Substitutions in a minibinder against a GAF domain-containing protein

The target was a GAF domain-containing protein from Prevotellaceae.

Target sequence: MDHKTKIEKYKEMIKLVESFTANGGDKVSVMANVTAVMKMTFPETFFWVGFYVVKDNVLLVGPFQGTPACMMIKYGMGVCGTAWERRETLIVPDVELFDGHIACSSLSRSEIVVPVMLDGEVVAEIDIDSTDVASFDETDRTYLEEVAAMVAPYFGQDS

Starting minibinder sequence: NELRERFREMAAIYLRQLREASEESGEPMSDAAFREAIVRAFGVPMRQHGMNDAEELADYALAN

Predicted starting complex, target first:
Amino acid sequence: MDHKTKIEKYKEMIKLVESFTANGGDKVSVMANVTAVMKMTFPETFFWVGFYVVKDNVLLVGPFQGTPACMMIKYGMGVCGTAWERRETLIVPDVELFDGHIACSSLSRSEIVVPVMLDGEVVAEIDIDSTDVASFDETDRTYLEEVAAMVAPYFGQDS
Amino acid sequence: NELRERFREMAAIYLRQLREASEESGEPMSDAAFREAIVRAFGVPMRQHGMNDAEELADYALAN
Repeated sequence: MDHKTKIEKYKEMIKLVESFTANGGDKVSVMANVTAVMKMTFPETFFWVGFYVVKDNVLLVGPFQGTPACMMIKYGMGVCGTAWERRETLIVPDVELFDGHIACSSLSRSEIVVPVMLDGEVVAEIDIDSTDVASFDETDRTYLEEVAAMVAPYFGQDS
Repeated sequence: NELRERFREMAAIYLRQLREASEESGEPMSDAAFREAIVRAFGVPMRQHGMNDAEELADYALAN
């Protein structure tokens, strides 16, 4: 896929995410539709795409598209736990070079984890795995951080 | 060592993909931006293995 097409697809994805996040609703339903839109946009690259939600000092798997995943991830463990600890997006071009990588799927080769931030704290994460190395870069970071920002207010509601 | 060569191999693959994206874009990336992208992607895993020279990794990739 060329870079211009990738950007066009991301821009269309953002419009759809905006439509699901503009009018309120339940955060689980919103996350579910957001993962569906992301998977529809990049069905091959986004082999697994989902949310992990911070609850009781662990990351619990939320809505996702793809094969079954780890249900719980501890702070500081794996790519997701490290992104939680560092409060920043992690782009991992080769999961085999990441010490302590949690292999929830043996097919994963590269990964991007984007924290959903509310008031300076990680409340959830977007986690995306690809079966190819080096599938994610700063373009993915830019647009996926926009998605995270649109979802973040749903974690500040009374629930 | 063998691990350092694995990091160099992956940084080269990653840089090639960044360059292709930059060439296809109407907003090409600078060498400084490529360097920063490599440091950001490999800094954490390198430090996990006791390597604190992700900047050298990036400079090596850009030079080759």

All structures and binding effects described here were computed, and none was measured.

1. Pro45Tyr replaced a proline in the binder's second helix that rested against target Phe98. The variant was strongly disfavored by the calculation relative to the starting design, which remained the running best. No reliable bound arrangement emerged. A tyrosine may have been too bulky for the space that the compact proline ring occupied.

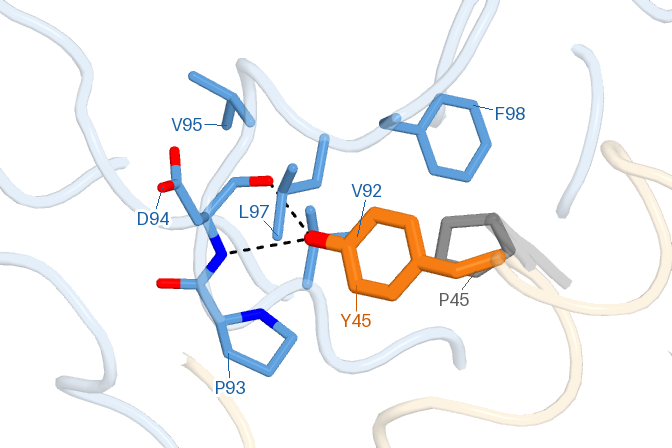
Pro45Tyr beside target Pro93, Leu97, Phe98 and their neighbors, with the old side chain in gray, the new one in orange and target residues in blue. Dashes in these pictures mark polar contacts in a single prediction; the text follows the consensus of the predictions, so the two can differ.

2. Arg40Lys altered a second-helix residue that formed a salt bridge with target Glu138 while lying near the positive charge of target Arg141. The variant was predicted to bind far worse than the running best, and its placement on the target was uncertain. Since lysine preserved the charge, the site probably depended on arginine's longer reach or the hydrogen-bonding geometry of its guanidinium group.

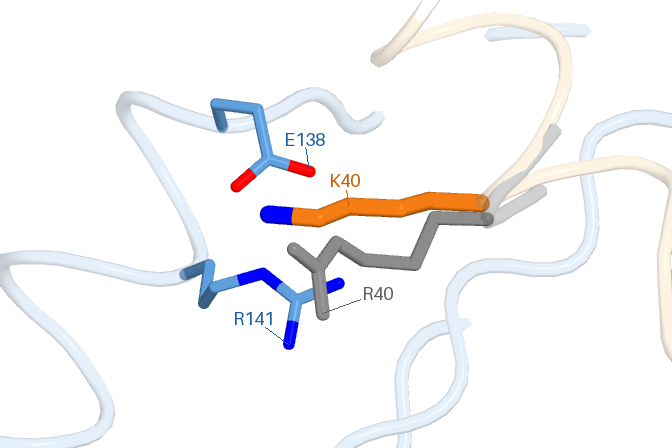
Arg40Lys with target Glu138 and Arg141.

3. Glu20Gln neutralized a first-helix residue that had no lasting contact with the target. The variant was inferior to the running best by the score. Glutamine did not engage the target either, so the contacts did not explain the loss.

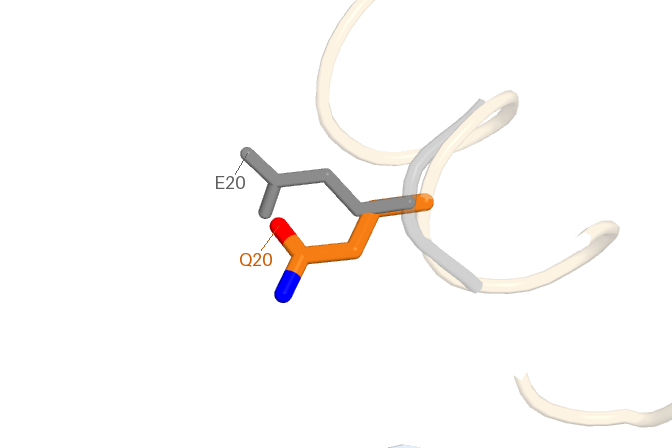
Glu20Gln, with no target residue near enough to be drawn.

4. Phe42Leu exchanged an aromatic side chain in the second helix, which lay against target Pro93, for a smaller aliphatic one. The substitution was predicted to diminish binding greatly and was not kept. The calculation found no dependable binding mode. Aromatic faces often stack well on proline rings, and leucine may have been unable to supply that fit.

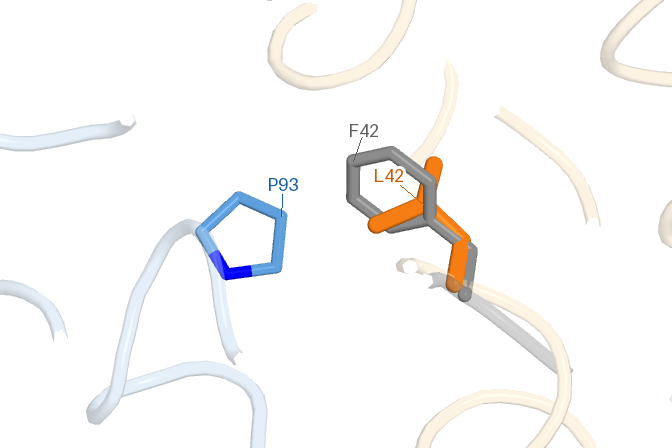
Phe42Leu with target Pro93.

5. Ala33Glu placed a carboxylate at a second-helix position where alanine made no persistent contact with the target. The calculation disfavored the variant, leaving the starting design as the running best. The glutamate also found no partner, and the contacts offered no reason for the result.

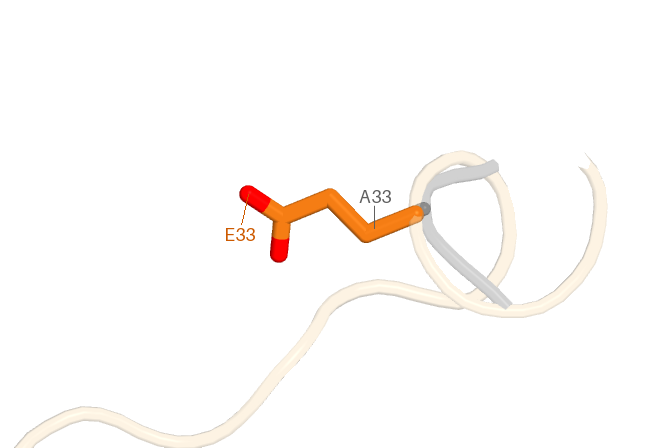
Ala33Glu, with no target residue within drawing distance.

6. Glu24Asn changed a first-helix glutamate that leaned on target His3 and hydrogen-bonded to its backbone, close to the similarly charged target Asp2. The variant was far inferior to the running best by the score and could not be positioned reliably. Asparagine was probably too short to preserve the His3 interactions, a loss that would have outweighed any relief of charge repulsion.

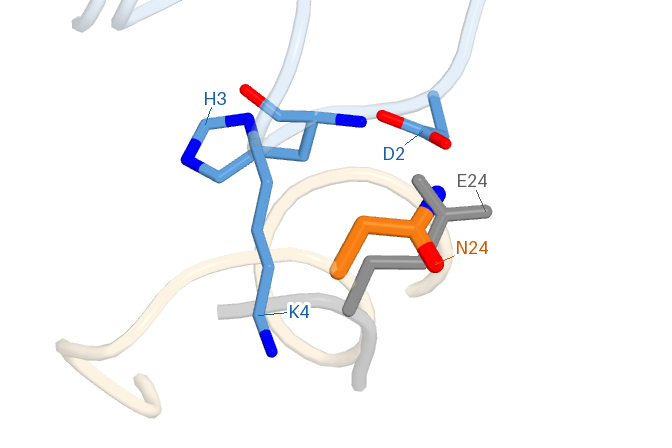
Glu24Asn, superimposed on the earlier design's pose, with target Asp2, His3 and Lys4.

7. Arg40Asp reversed the charge of the binder residue that paired with target Glu138 near target Arg141. The variant was predicted to bind much worse than the running best, and no trustworthy complex was obtained. The short acidic side chain presumably forfeited the salt bridge and repelled Glu138, with too little compensation from Arg141.

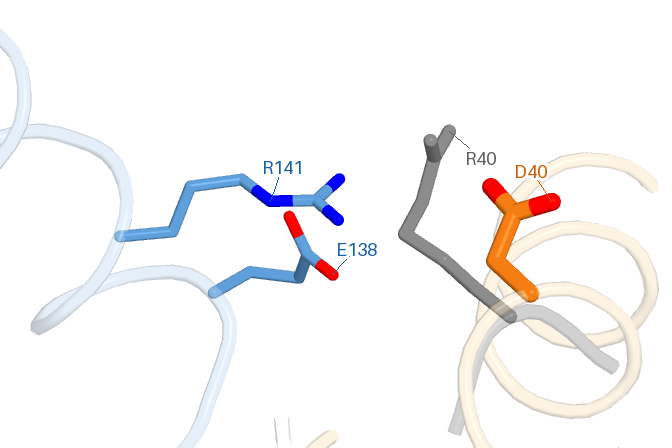
Arg40Asp with target Glu138 and Arg141.

8. His49Arg lengthened a second-helix residue that hydrogen-bonded to the backbone of target Leu97. The variant was favored by the calculation and became the running best. Arginine retained the hydrogen bond and also lay against target Leu97 and Asp99, although binder Gln17 lost its hydrogen bond to the backbone of target Ala134. The gain plausibly came from the added contact surface and from a positive charge beside an acidic part of the target.

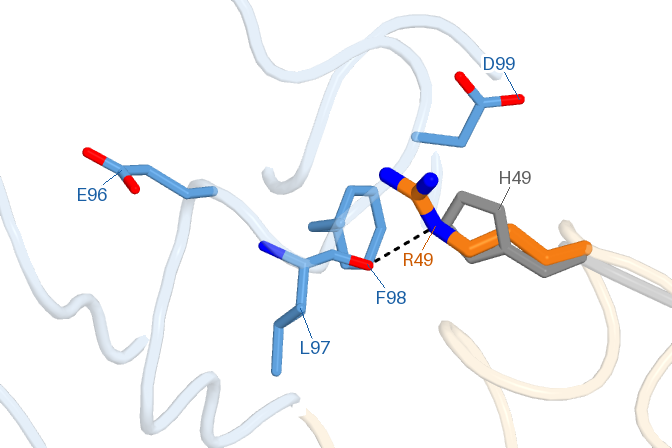
His49Arg with target Glu96, Leu97, Phe98 and Asp99.

9. Arg40Ile, made in the design carrying Arg49, removed an arginine that formed a salt bridge with target Glu138 and now also rested on target Arg141. The substitution was predicted to diminish binding sharply and was dropped. Isoleucine only grazed Arg141, and the salt bridge was gone. Together with the lysine and aspartate variants, this suggested that the position needed both the charge and the shape of arginine.

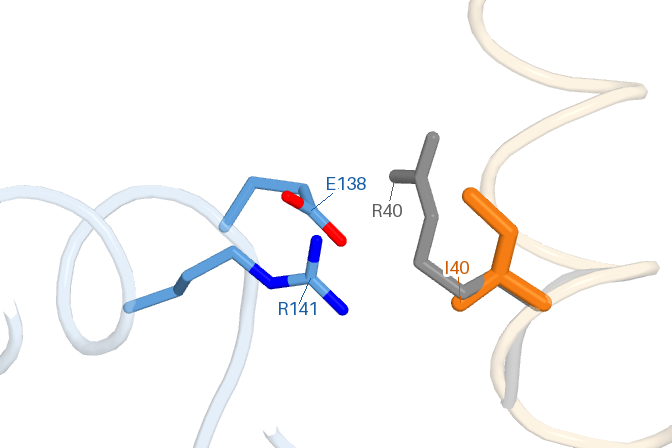
Arg40Ile with target Glu138 and Arg141.

10. Phe42Leu was tried again, now alongside binder Arg49, where the phenylalanine still met target Pro93. The variant was heavily disfavored by the calculation against the running best. This time leucine was modelled in contact with Pro93, so merely touching the proline appeared insufficient. The aromatic ring may have fitted it more closely or better supported the binder's own fold.

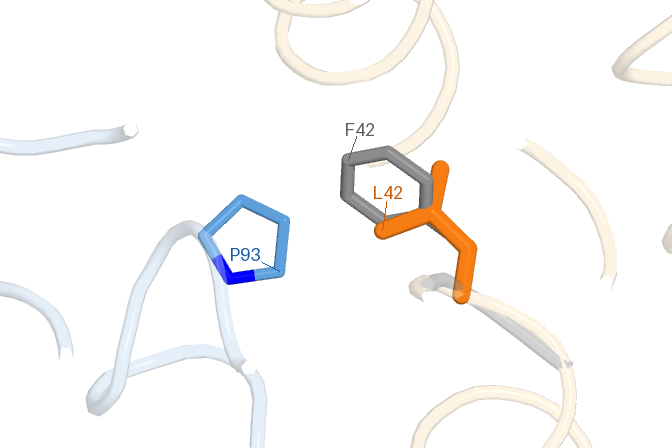
Phe42Leu next to target Pro93.

11. Gln17Lys put a positive charge at a first-helix position where glutamine touched target Ala134. The substitution was predicted to boost binding and joined Arg49 in the running best. Lysine kept the Ala134 contact and hydrogen-bonded to the backbone of target Val133, while binder Tyr14 gained a hydrogen bond to the backbone of target Phe136. A long, flexible donor seemed well suited to these exposed backbone groups in a target loop.

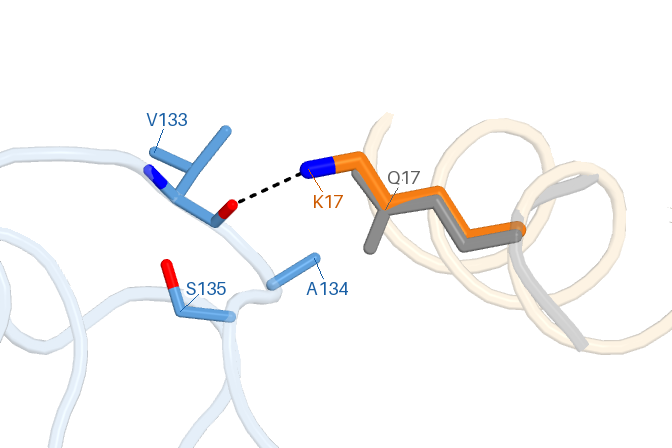
Gln17Lys with target Val133, Ala134 and Ser135.

12. Lys17Ile replaced that lysine, which bonded to the backbone of target Val133 and touched target Ala134, with a branched hydrophobic residue. The variant was far inferior by the score, and the running best kept its lysine. Isoleucine still contacted Ala134, but the Val133 hydrogen bond disappeared, as did the one between binder Tyr14 and target Phe136. Glutamine and lysine both have polar tips, which this position apparently preferred.

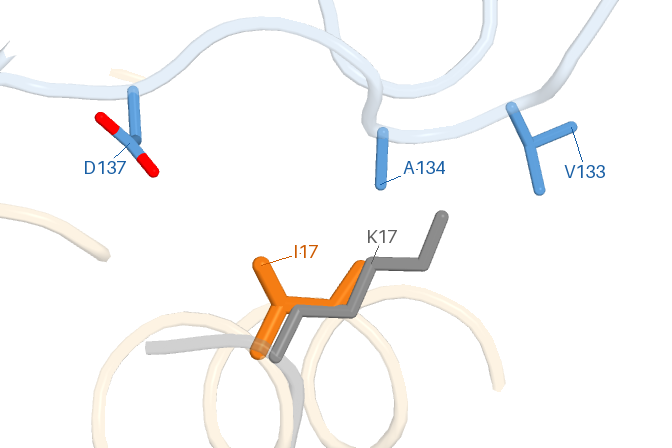
Lys17Ile with target Val133, Ala134 and Asp137.

13. Arg16Ala, Glu20Gln, Gly26Asp and Arg47Ala were introduced together. In the binder, Arg16 and Glu20 in the first helix and Gly26 in the following loop had no stable target contacts, while Arg47 in the second helix lay near the like charge of target Arg86. The variant was superior by the score, and all four substitutions entered the running best. Asp26 formed a salt bridge with target Lys4, the other three new residues made no lasting target contact, and binder Tyr14 lost its hydrogen bond to target Phe136. The new ion pair and the removal of repulsion near Arg86 were both plausible contributors, but neither was tested separately. Glu20Gln had been disfavored alone in the starting design and may simply have been carried along.

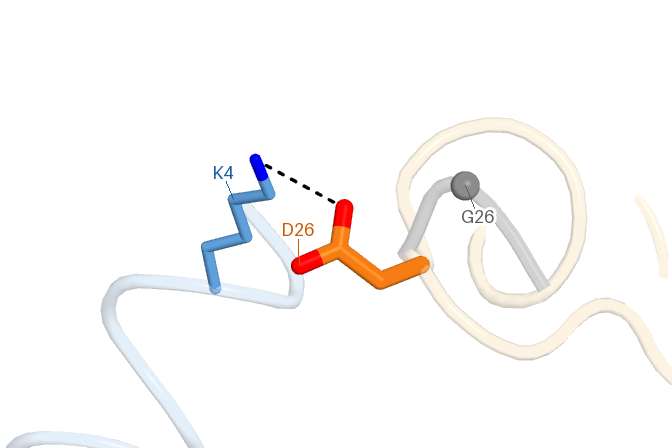
Gly26Asp with target Lys4.

14. Ala37Glu enlarged a second-helix residue that only brushed target Glu138. The variant was predicted to bind about as well as the running best and was not adopted. Glutamate lay against Glu138 and hydrogen-bonded to its backbone, and binder Tyr14 regained its bond to target Phe136. However, the new carboxylate sat close to those of target Asp137 and Glu138, so repulsion may have cancelled the benefit of the added contacts.

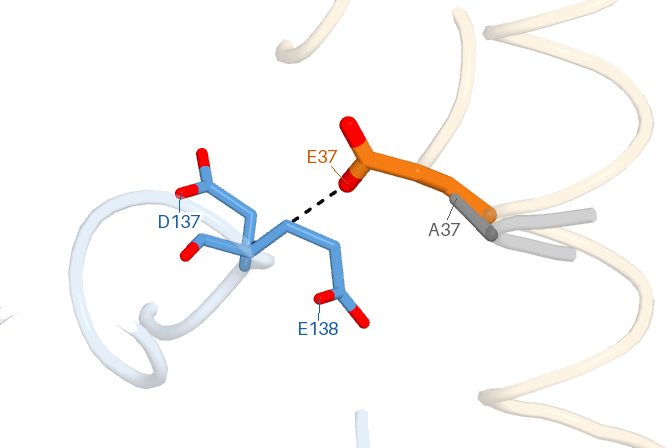
Ala37Glu with target Asp137 and Glu138.

15. Ala21Tyr introduced a large ring at a first-helix position where alanine sat against target His3. The variant was predicted to bind worse than the running best. Tyrosine touched target Lys6 and Asp137 as well as His3. Meanwhile, binder Lys17 gave up its hydrogen bond to target Val133 and its packing against target Ala134, bonded instead to the backbones of target Ala134 and Ser135, and approached the positive charge of Lys6. The rearrangement of this neighbor probably cost more than the ring contributed.

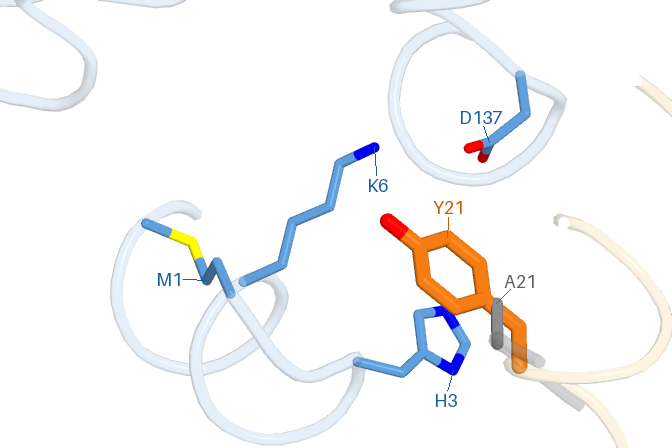
Ala21Tyr with target Met1, His3, Lys6 and Asp137.

16. Ser30Thr added a methyl group to a binder loop residue with no sustained target contact. The variant was about level with the running best by the score, and serine was retained. Threonine likewise did not engage the target, consistent with a conservative change outside the interface.

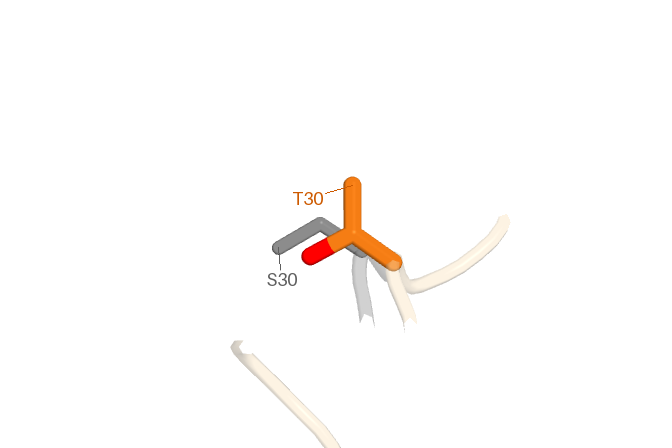
Ser30Thr, with no target residue close enough to appear.

The best design overall was variant 13, which carried Arg16Ala, Gln17Lys, Glu20Gln, Gly26Asp, Arg47Ala and His49Arg. It was predicted to bind far better than the starting design, and its interface was modelled with confidence.

Final minibinder sequence: NELRERFREMAAIYLAKLRQASEESDEPMSDAAFREAIVRAFGVPMAQRGMNDAEELADYALAN

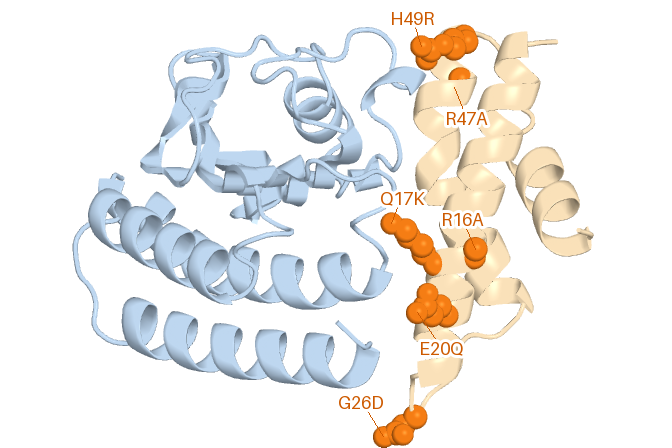
The whole final complex, with the target in pale blue, the binder in pale orange and the side chains that differ from the start as orange spheres.

The predictions favored a binder that covered target Pro93, Leu97 and Phe98 with closely fitting, largely nonpolar side chains. Binder Met10, Tyr14, Ala41 and Phe42 surrounded Pro93, binder Arg6 and Phe7 joined Met10 on Leu97, and binder Val44 and Pro45 met Phe98. Of these positions only 42 and 45 were varied, and the calculation strongly preferred the aromatic ring at 42 and the compact proline at 45.

Around that center, the predictions favored polar side chains with the right reach. These were arginine at binder position 40 for target Glu138, arginine at 49 for target Leu97 and Asp99, lysine at 17 for the backbone of target Val133, and glutamate at 24 for the backbone of target His3. Aspartate at 26 opposite target Lys4 and an uncharged residue at 47 were favored only as part of a combined change.

By the same predictions, the changes to avoid were lysine, aspartate or isoleucine at binder position 40, leucine at 42, a bulky ring at 21 or 45, a branched hydrophobic residue at 17 and a short amide at 24. An acid at 37, beside the target's own carboxylates, brought no predicted gain despite its extra contacts. Positions without target contacts also called for care, since single substitutions at 20 and 33 were disfavored.